# A minibinder against the Acinetobacter hemocin immunity protein

## The starting interface

The target is the hemocin immunity protein from Acinetobacter, or possibly one domain of it, and the binder is a 94-residue minibinder. Every structure and outcome here reflects how a prediction model sees the interface, and none comes from an experiment.

Target sequence: MTSNPKIGPHEEIELELMKVNQKKIALFDFFPEEFREPCDNGEINLIFSKIKSRLKDLEIDVYIFYIHNEKDNAYRLLELINKQLNITKINIDLEREIGHLLGYKEKDIDFYIDKIQKAK

Starting design: QSLLERVIEAAIEAEFEEDGEQALPLPSPPPLPGLRPIWSKIVVTFGRDEESGLKRVVVNVITVAKDENDNLLAVIEEHDIIDGVRTVRTYVVN

In silico complex, binder last:
């Protein structure tokens, strides 16, 4: 088994990682069905919010799932997404902190940031 | 209606933003055969086409992924919208 857990691919891998405490917080724009039972039995907690974007008439559904003892970090993530959706220029420090909260490795975050800056 | 489609519609209708960038989460990256997606984002860029002077919006779906050899790459699905006319291309960046 590799020492580097995969982060980013959704539903099948994210829940598995959360069940073994290798991923603490997951973010979706919808409710993935496999999260229903863990949420119903209290194994995983949910924050749901509708956030207005700066784009006119665009509201984003934000589903943040977190394991026990991660409530403060989950609310921090919600705060950062609110900021992300209401600034007019990409903020690299913001993107990095979001990546850390979602459990991405520093080098994968660096690569992502390089690509969003070059896409303009 | 998908998040990408909603973003494109909102971006086309935005009238008061001359230049700017907006990043949005895309927690459910599109399937990419042969690749393992890590992270996806939507980046919206507002501006004007220099040749025509027409309003230009670029909506990029950026997916960071790994190939079979664990090499990092990005797959960019670019929606280039000039005066409401959309052209789409997809390309890979290492």
């Amino acid at each position: 088994m590799t020492s580097n857990p995969k982060i980013g691919p959704h539903e099948e891998i994210e829940l598995e990682l959360m069940k073994v405490n290798q991923k603490k917080i997951a973010l979706f724009d919808f409710f993935p069905e496999e999260f229903r039972e863990p949420c119903d039995n209290g194994e995983i907690n949910l924050i749901f919010s509708k956030i207005k974007s700066r784009l006119k008439d665009l509201e984003i559904d934000v589903y943040i799932f977190y394991i026990h003892n991660e409530k403060d970090n989950a609310y921090r993530l919600l705060e950062l997404i609110n900021k992300q959706l209401n600034i007019t220029k990409i903020n690299i420090d913001l993107e990095r902190e979001i990546g850390h909260l979602l459990g991405y490795k520093e080098k994968d975050i660096d690569f992502y940031i390089d690509k969003i800056q070059k896409a303009k | 209606q998908s998040l990408l489609e909603r973003v494109i519609e909102a971006a086309i209708e935005a009238e008061f933003e001359e230049d700017g960038e907006q990043a949005l989460p895309l927690p459910s990256p599109p399937p990419l055969p042969g690749l393992r997606p890590i992270w996806s984002k939507i980046v919206v860029t507002f501006g004007r086409d220099e040749e025509s002077g027409l309003k230009r919006v670029v909506v990029n779906v950026i997916t960071v992924a790994k190939d079979e050899n664990d090499n990092l790459l990005a797959v960019i699905e670019e929606h280039d919208i000039i005066d409401g006319v959309r052209t789409v291309r997809t390309y890979v960046v290492n």

The binder's first helix lies against target L55 and L58. Its strand 1 pairs backbone to backbone with target T88 and rests on I60, Q84, L85 and I90. Strand 2 places binder W39 among target Y104, I109 and Y112, while binder K41 forms a salt bridge with target E95. The later strands cover the target's last helix, around F111 and K115.

Each candidate mutates the reference, meaning the best design so far, and is compared with it.

## Strand 1 and the surrounding contacts

With E21->F + K41->D, the interface is likely far worse than that of the reference. The model finds no reliable placement for this candidate. In the reference, binder E21 lies against target I90 and K120, and binder K41 pairs with target E95 and hydrogen-bonds to Y112. Aspartate would put a negative charge near E95, a plausible problem, though the phenylalanine may also contribute.

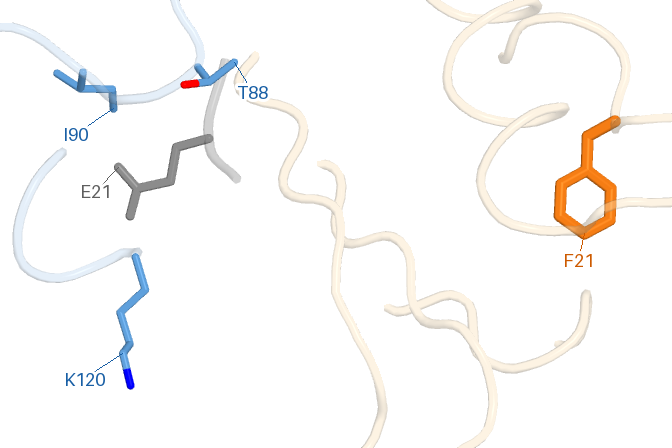
E21->F overlaid on the earlier pose near target T88, I90 and K120, with the old side chain gray, the new one orange and target residues blue. Each close-up shows one of several predicted models, with close polar atoms joined by dashes; the description keeps to bonds found in a majority of the models.

Predicted binding after Q22->R + L26->E is far worse than the reference's, and the docking is again uncertain. Binder Q22 normally hydrogen-bonds to the backbone of target Q84 and leans on L85, while loop residue L26 has no consistent partner. Both mutations add charge, but without a dependable structure the cause stays open.

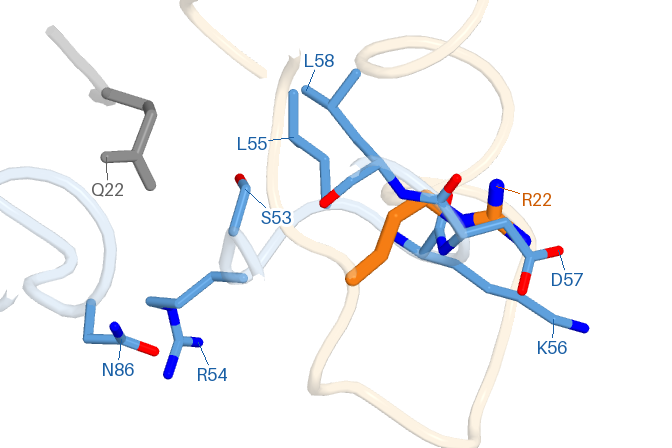
Q22->R overlaid on the earlier pose near target R54, L55, K56 and L58.

The prediction places L24->H + I62->W far below the reference, with no trustworthy pose. Binder L24 had rested on target I60 and L85, and binder I62, in strand 3, on target I116. A polar ring may suit the first hydrophobic site poorly, or tryptophan may crowd the second.

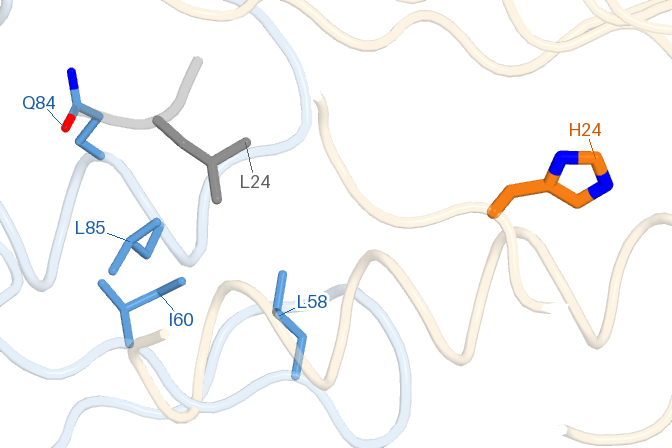
L24->H overlaid on the earlier pose near target L58, I60, Q84 and L85.

The interface with L24->V + P25->F is likely far better, and this candidate becomes the reference. Binder P25 only grazed the target, whereas F25 settles against target S53, L55, L58, I60 and L85. Binder position 24 moves from I60 and L85 to target Q84 and I87. The pose shifts, and binder E21 gives up its backbone pairing with target T88 but gains a salt bridge to R54. An aromatic ring covering this mostly hydrophobic patch is an appealing explanation, although this pair cannot separate the two mutations.

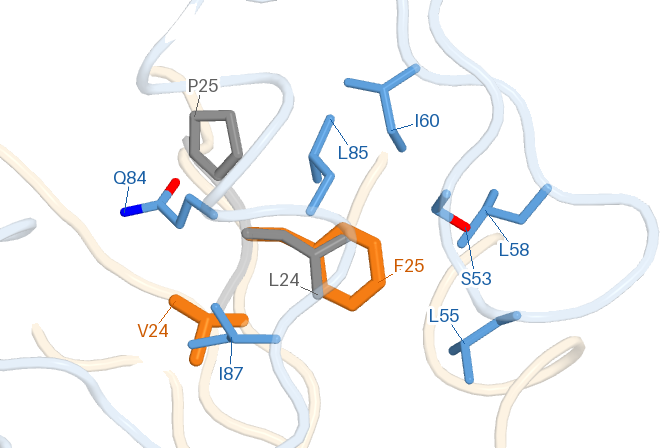
P25->F + L24->V with the old binder overlaid on the new pose, near target L55, L58, I60, L85 and I87.

Predicted binding after F25->Y + I38->V is on par with the reference, which stays. Binder Y25 keeps the same neighbours and adds a hydrogen bond to target S53. In strand 2, V38 retains the packing and backbone hydrogen bond with target Y104. Both conservative mutations appear tolerated, with no net gain despite the added bond.

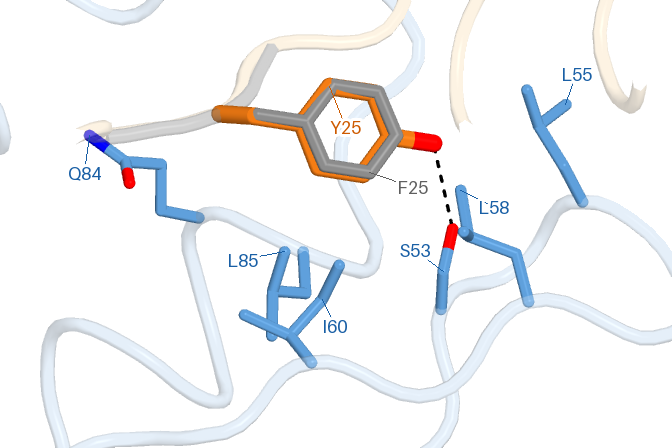
F25->Y beside target S53, L55, L58, I60 and L85.

## Helix 1, strand 2 and the flanks of strand 1

The model ranks R6->Y + W39->Y far below the reference. In helix 1, binder Y6 still meets target L58 but lacks arginine's hydrogen bond to the E59 backbone. Binder Y39 stays against target Y104 and Y112, loses I109, and trades packing against D108 for a bond to its backbone. Binder S28 also loses a hydrogen bond to target D29. The losses are scattered, and neither tyrosine can be singled out.

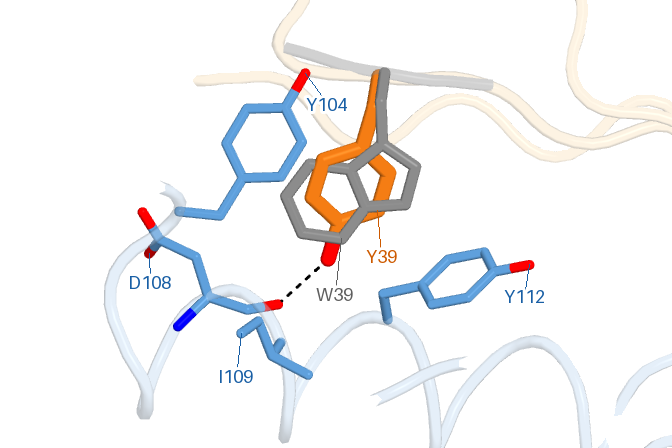
W39->Y beside target Y104, D108, I109 and Y112.

With A23->W + F46->M, the interface is likely worse than the reference's. Binder W23 adds target R54 to alanine's contact with L55, but M46 in strand 2 nearly lets go of L55, which phenylalanine had covered. Binder A10 loses target L58 and picks up K56. The pair may disturb the fit around this leucine-rich loop.

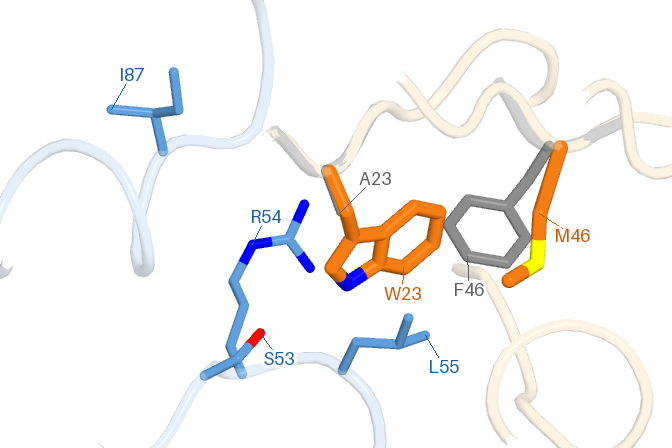
A23->W + F46->M beside target S53, R54, L55 and I87.

Predicted binding after V24->K + V64->F is far worse than the reference's. Binder K24 leaves target Q84 and I87 for I90 and a hydrogen bond to the K89 backbone, while binder Q22 loses its hold on I90. In strand 3, F64 adds target K115 to its contacts with F111 and Y112. A charge among isoleucines may be unwelcome, but so may the extra bulk at 64.

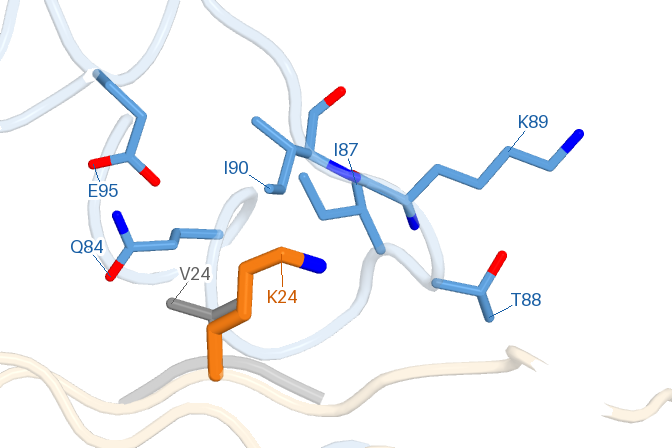
V24->K beside target Q84, I87, K89 and I90.

The prediction puts L26->H + W39->R above the reference, and both mutations are carried forward. Binder H26 keeps the contact with target L27, reaches I81 and hydrogen-bonds to Q84. Binder R39 gives up target D108 and I109 but stays against Y104 and Y112, forming a salt bridge with E95 and a hydrogen bond to its backbone. Binder K41 also gains a bond to target Q84. Arginine plausibly suits a site where aromatic rings border an acid, though the credit belongs to the pair.

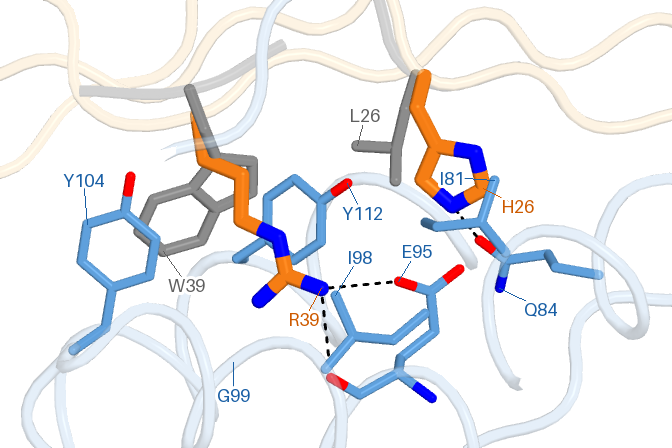
W39->R + L26->H beside target I81, Q84, E95, Y104 and Y112.

With A23->Y + A74->Y, the interface is likely worse than the reference's. Binder Y23 spreads onto target R54 and T88, and binder E21 loses its salt bridge to R54. In strand 4, Y74 keeps target K115 and adds packing and a hydrogen bond at F111. As with W23, binder A10 loses target L58, suggesting that a large ring at 23 displaces its neighbours.

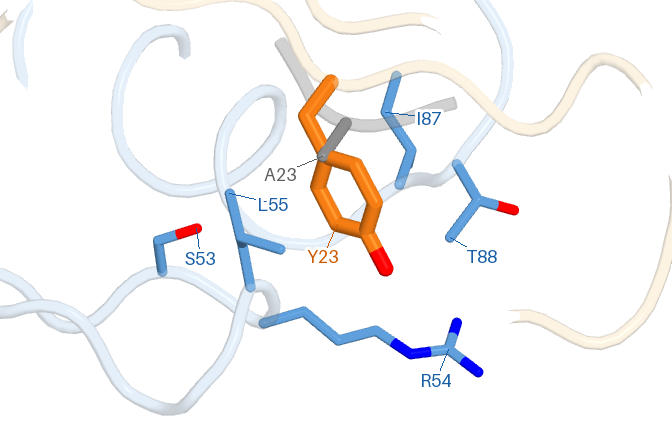
A23->Y beside target R54, L55 and T88.

## The loops and strand 4

Predicted binding after E21->D + S28->P is worse than the reference's. The shorter binder D21 no longer forms the salt bridge with target R54. Binder S28 had hydrogen-bonded to target D29 through backbone and side chain and touched F30, whereas proline, lacking both hydroxyl and amide hydrogen, only brushes D29. Binder I38 also loses its bond to target Y104. Any of these losses could matter.

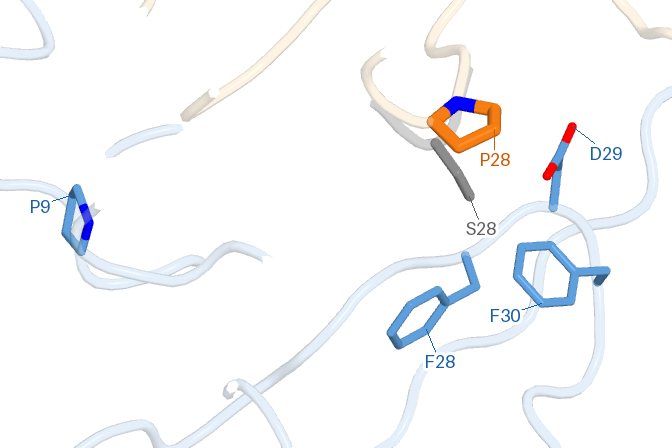
S28->P beside target F28, D29 and F30.

The model places H26->Q + S28->K level with the reference, so neither is kept. Binder Q26 retains target L27 but loses I81 and Q84. Binder K28 stays against target F30 and exchanges the D29 hydrogen bonds for a salt bridge with E11. The new charge pair may offset the losses, or the lost contacts may contribute little.

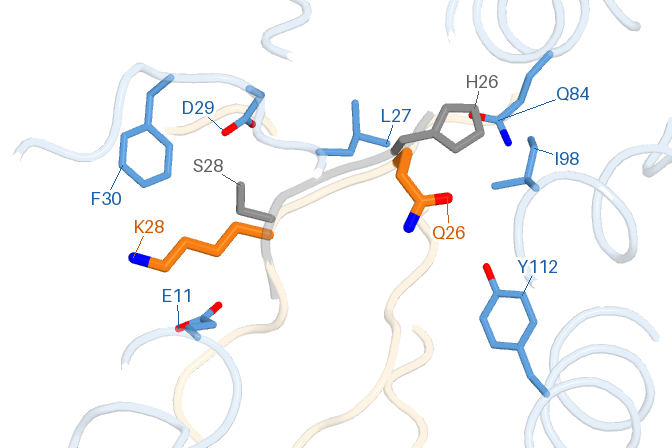
S28->K + H26->Q beside target E11, L27, D29, F30 and Q84.

With L35->N + A74->N, the interface is likely worse than the reference's. Binder loop position 35 has no lasting target contact either way. Binder N74 adds target F111 to K115, but binder N60 and I62 lose target A119 and K115 respectively, and K41 loses its bond to Q84. A larger residue at 74 may loosen the fit along the target's last helix, though an effect on the binder's own loop is also possible.

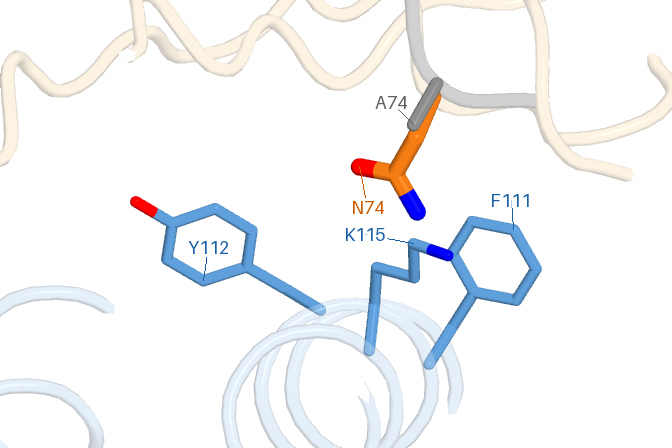
A74->N beside target F111, Y112 and K115.

Predicted binding after V24->L is better, making this candidate the reference. Binder L24 keeps target Q84 and I87 and extends to I90, so the longer hydrophobic side chain seems to fill the site more fully. Farther away, binder P29 moves from target P9 to H10, and binder R36 gains target K6 and I13. Since this single mutation restores the starting residue, it suggests that F25 drove the earlier large gain.

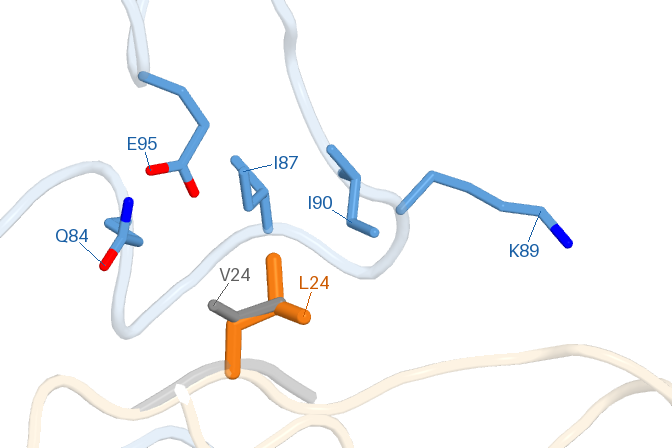
V24->L beside target Q84, I87, K89 and I90.

The prediction sets L72->W + L73->V level with the reference, which is retained. In strand 4, binder W72 covers target D108 and F111 as leucine did and adds a hydrogen bond to D108, while binder K66 loses its salt bridge to that aspartate. Position 73 remains marginal to the interface. One polar contact may simply replace another.

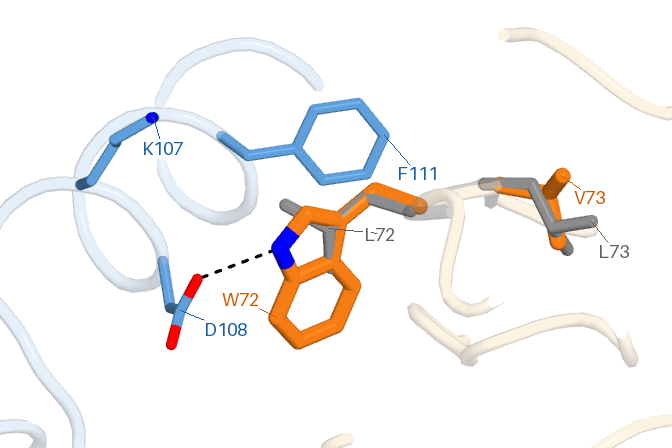
L72->W + L73->V beside target K107, D108 and F111.

With L24->I + L72->F, the interface is likely worse than the reference's. Binder I24 keeps leucine's partners and adds target K89, and F72 still meets target D108 and F111. Elsewhere, binder K66 loses target D108, R36 loses I13, and P37 loses its bond to H10. The local contacts do not explain the drop, although valine's showing hints that branching near the backbone suits position 24 less well.

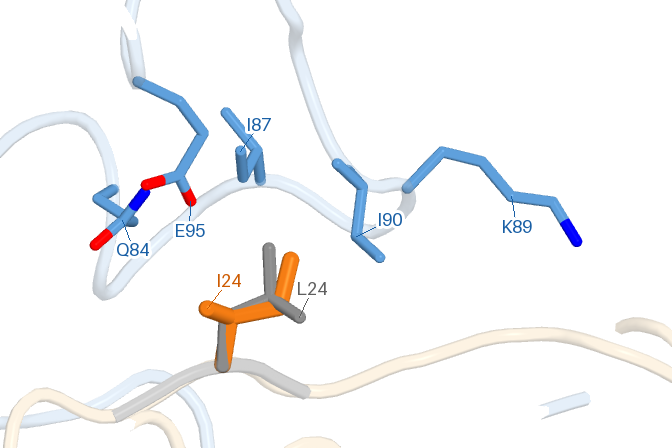
L24->I beside target Q84, I87, K89 and I90.

Predicted binding after L35->M is on par with the reference, and leucine stays. Binder L35 only skims target I7 and G8. M35 gains a backbone-to-backbone hydrogen bond with G8, while binder E68 loses target I7, apparently an even exchange at the rim.

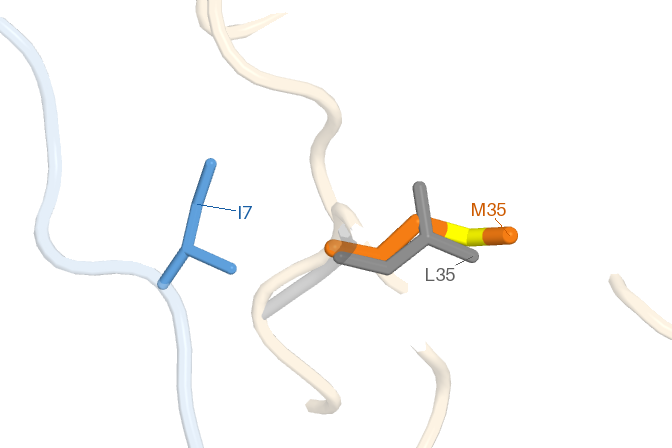
L35->M beside target I7.

The model ranks A14->V + A74->I far below the reference and cannot dock it with confidence. Binder A14, in a loop, had lain at the edge of target L55, and A74 against target K115. Both alanines may occupy spaces too tight for branched side chains, but there is no reliable structure to check.

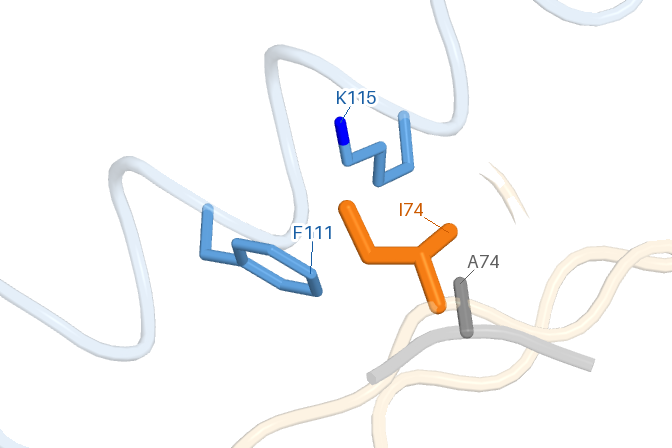
A74->I overlaid on the earlier pose near target F111 and K115.

With R6->I + L72->M, the interface is likely equal to that of the reference, which stands. Binder I6 keeps target L58 without the hydrogen bond to E59, and M72 keeps target D108 and F111. That bond therefore looks dispensable, and its loss alone probably does not explain the earlier result with Y6.

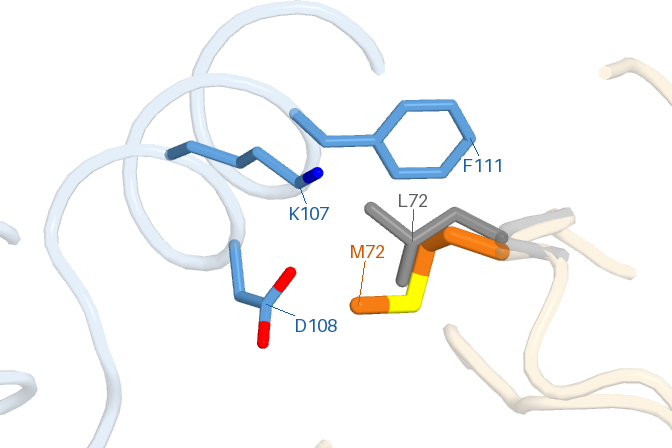
L72->M beside target K107, D108 and F111.

## The whole interface

The best design is the reference produced by V24->L. It differs from the start by P25->F + L26->H + W39->R and is predicted to bind far better, with a confidently modelled interface.

Final design: QSLLERVIEAAIEAEFEEDGEQALFHPSPPPLPGLRPIRSKIVVTFGRDEESGLKRVVVNVITVAKDENDNLLAVIEEHDIIDGVRTVRTYVVN

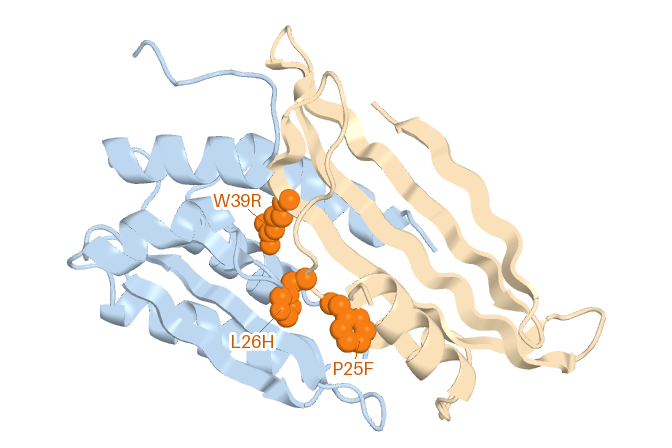
The final complex, with the target pale blue, the binder pale orange and side chains that differ from the start as orange spheres.

The predictions favor an aromatic ring at binder position 25, either phenylalanine or tyrosine, over the patch formed by target L55, L58, I60 and L85. Beside it, they favor leucine at 24, reaching target I87 and I90. Leucine outranks valine directly, while isoleucine and lysine there appear only in pairs that rank lower.

The favored polar arrangement has binder R39 and K41 around target E95, with their long side chains against Y112, and binder E21 paired with target R54. Histidine at 26, against target L27 and I81, arrives together with R39 and is not shown to be essential. At 28, the models accommodate serine bonding to target D29 or, alongside Q26, lysine reaching target E11. Binder I62 and V64 supply hydrophobic cover along the target's last helix, and position 72 tolerates leucine, methionine or tryptophan in the combinations tried.

The predictions argue against enlarging binder A23 or A74, placing an acid at 41, shortening E21 or putting proline at 28. These cautions all come from paired mutations, so each is provisional. Added contacts alone are a poor guide, since several larger side chains touch more of the target while their neighbours lose their hold and predicted binding falls.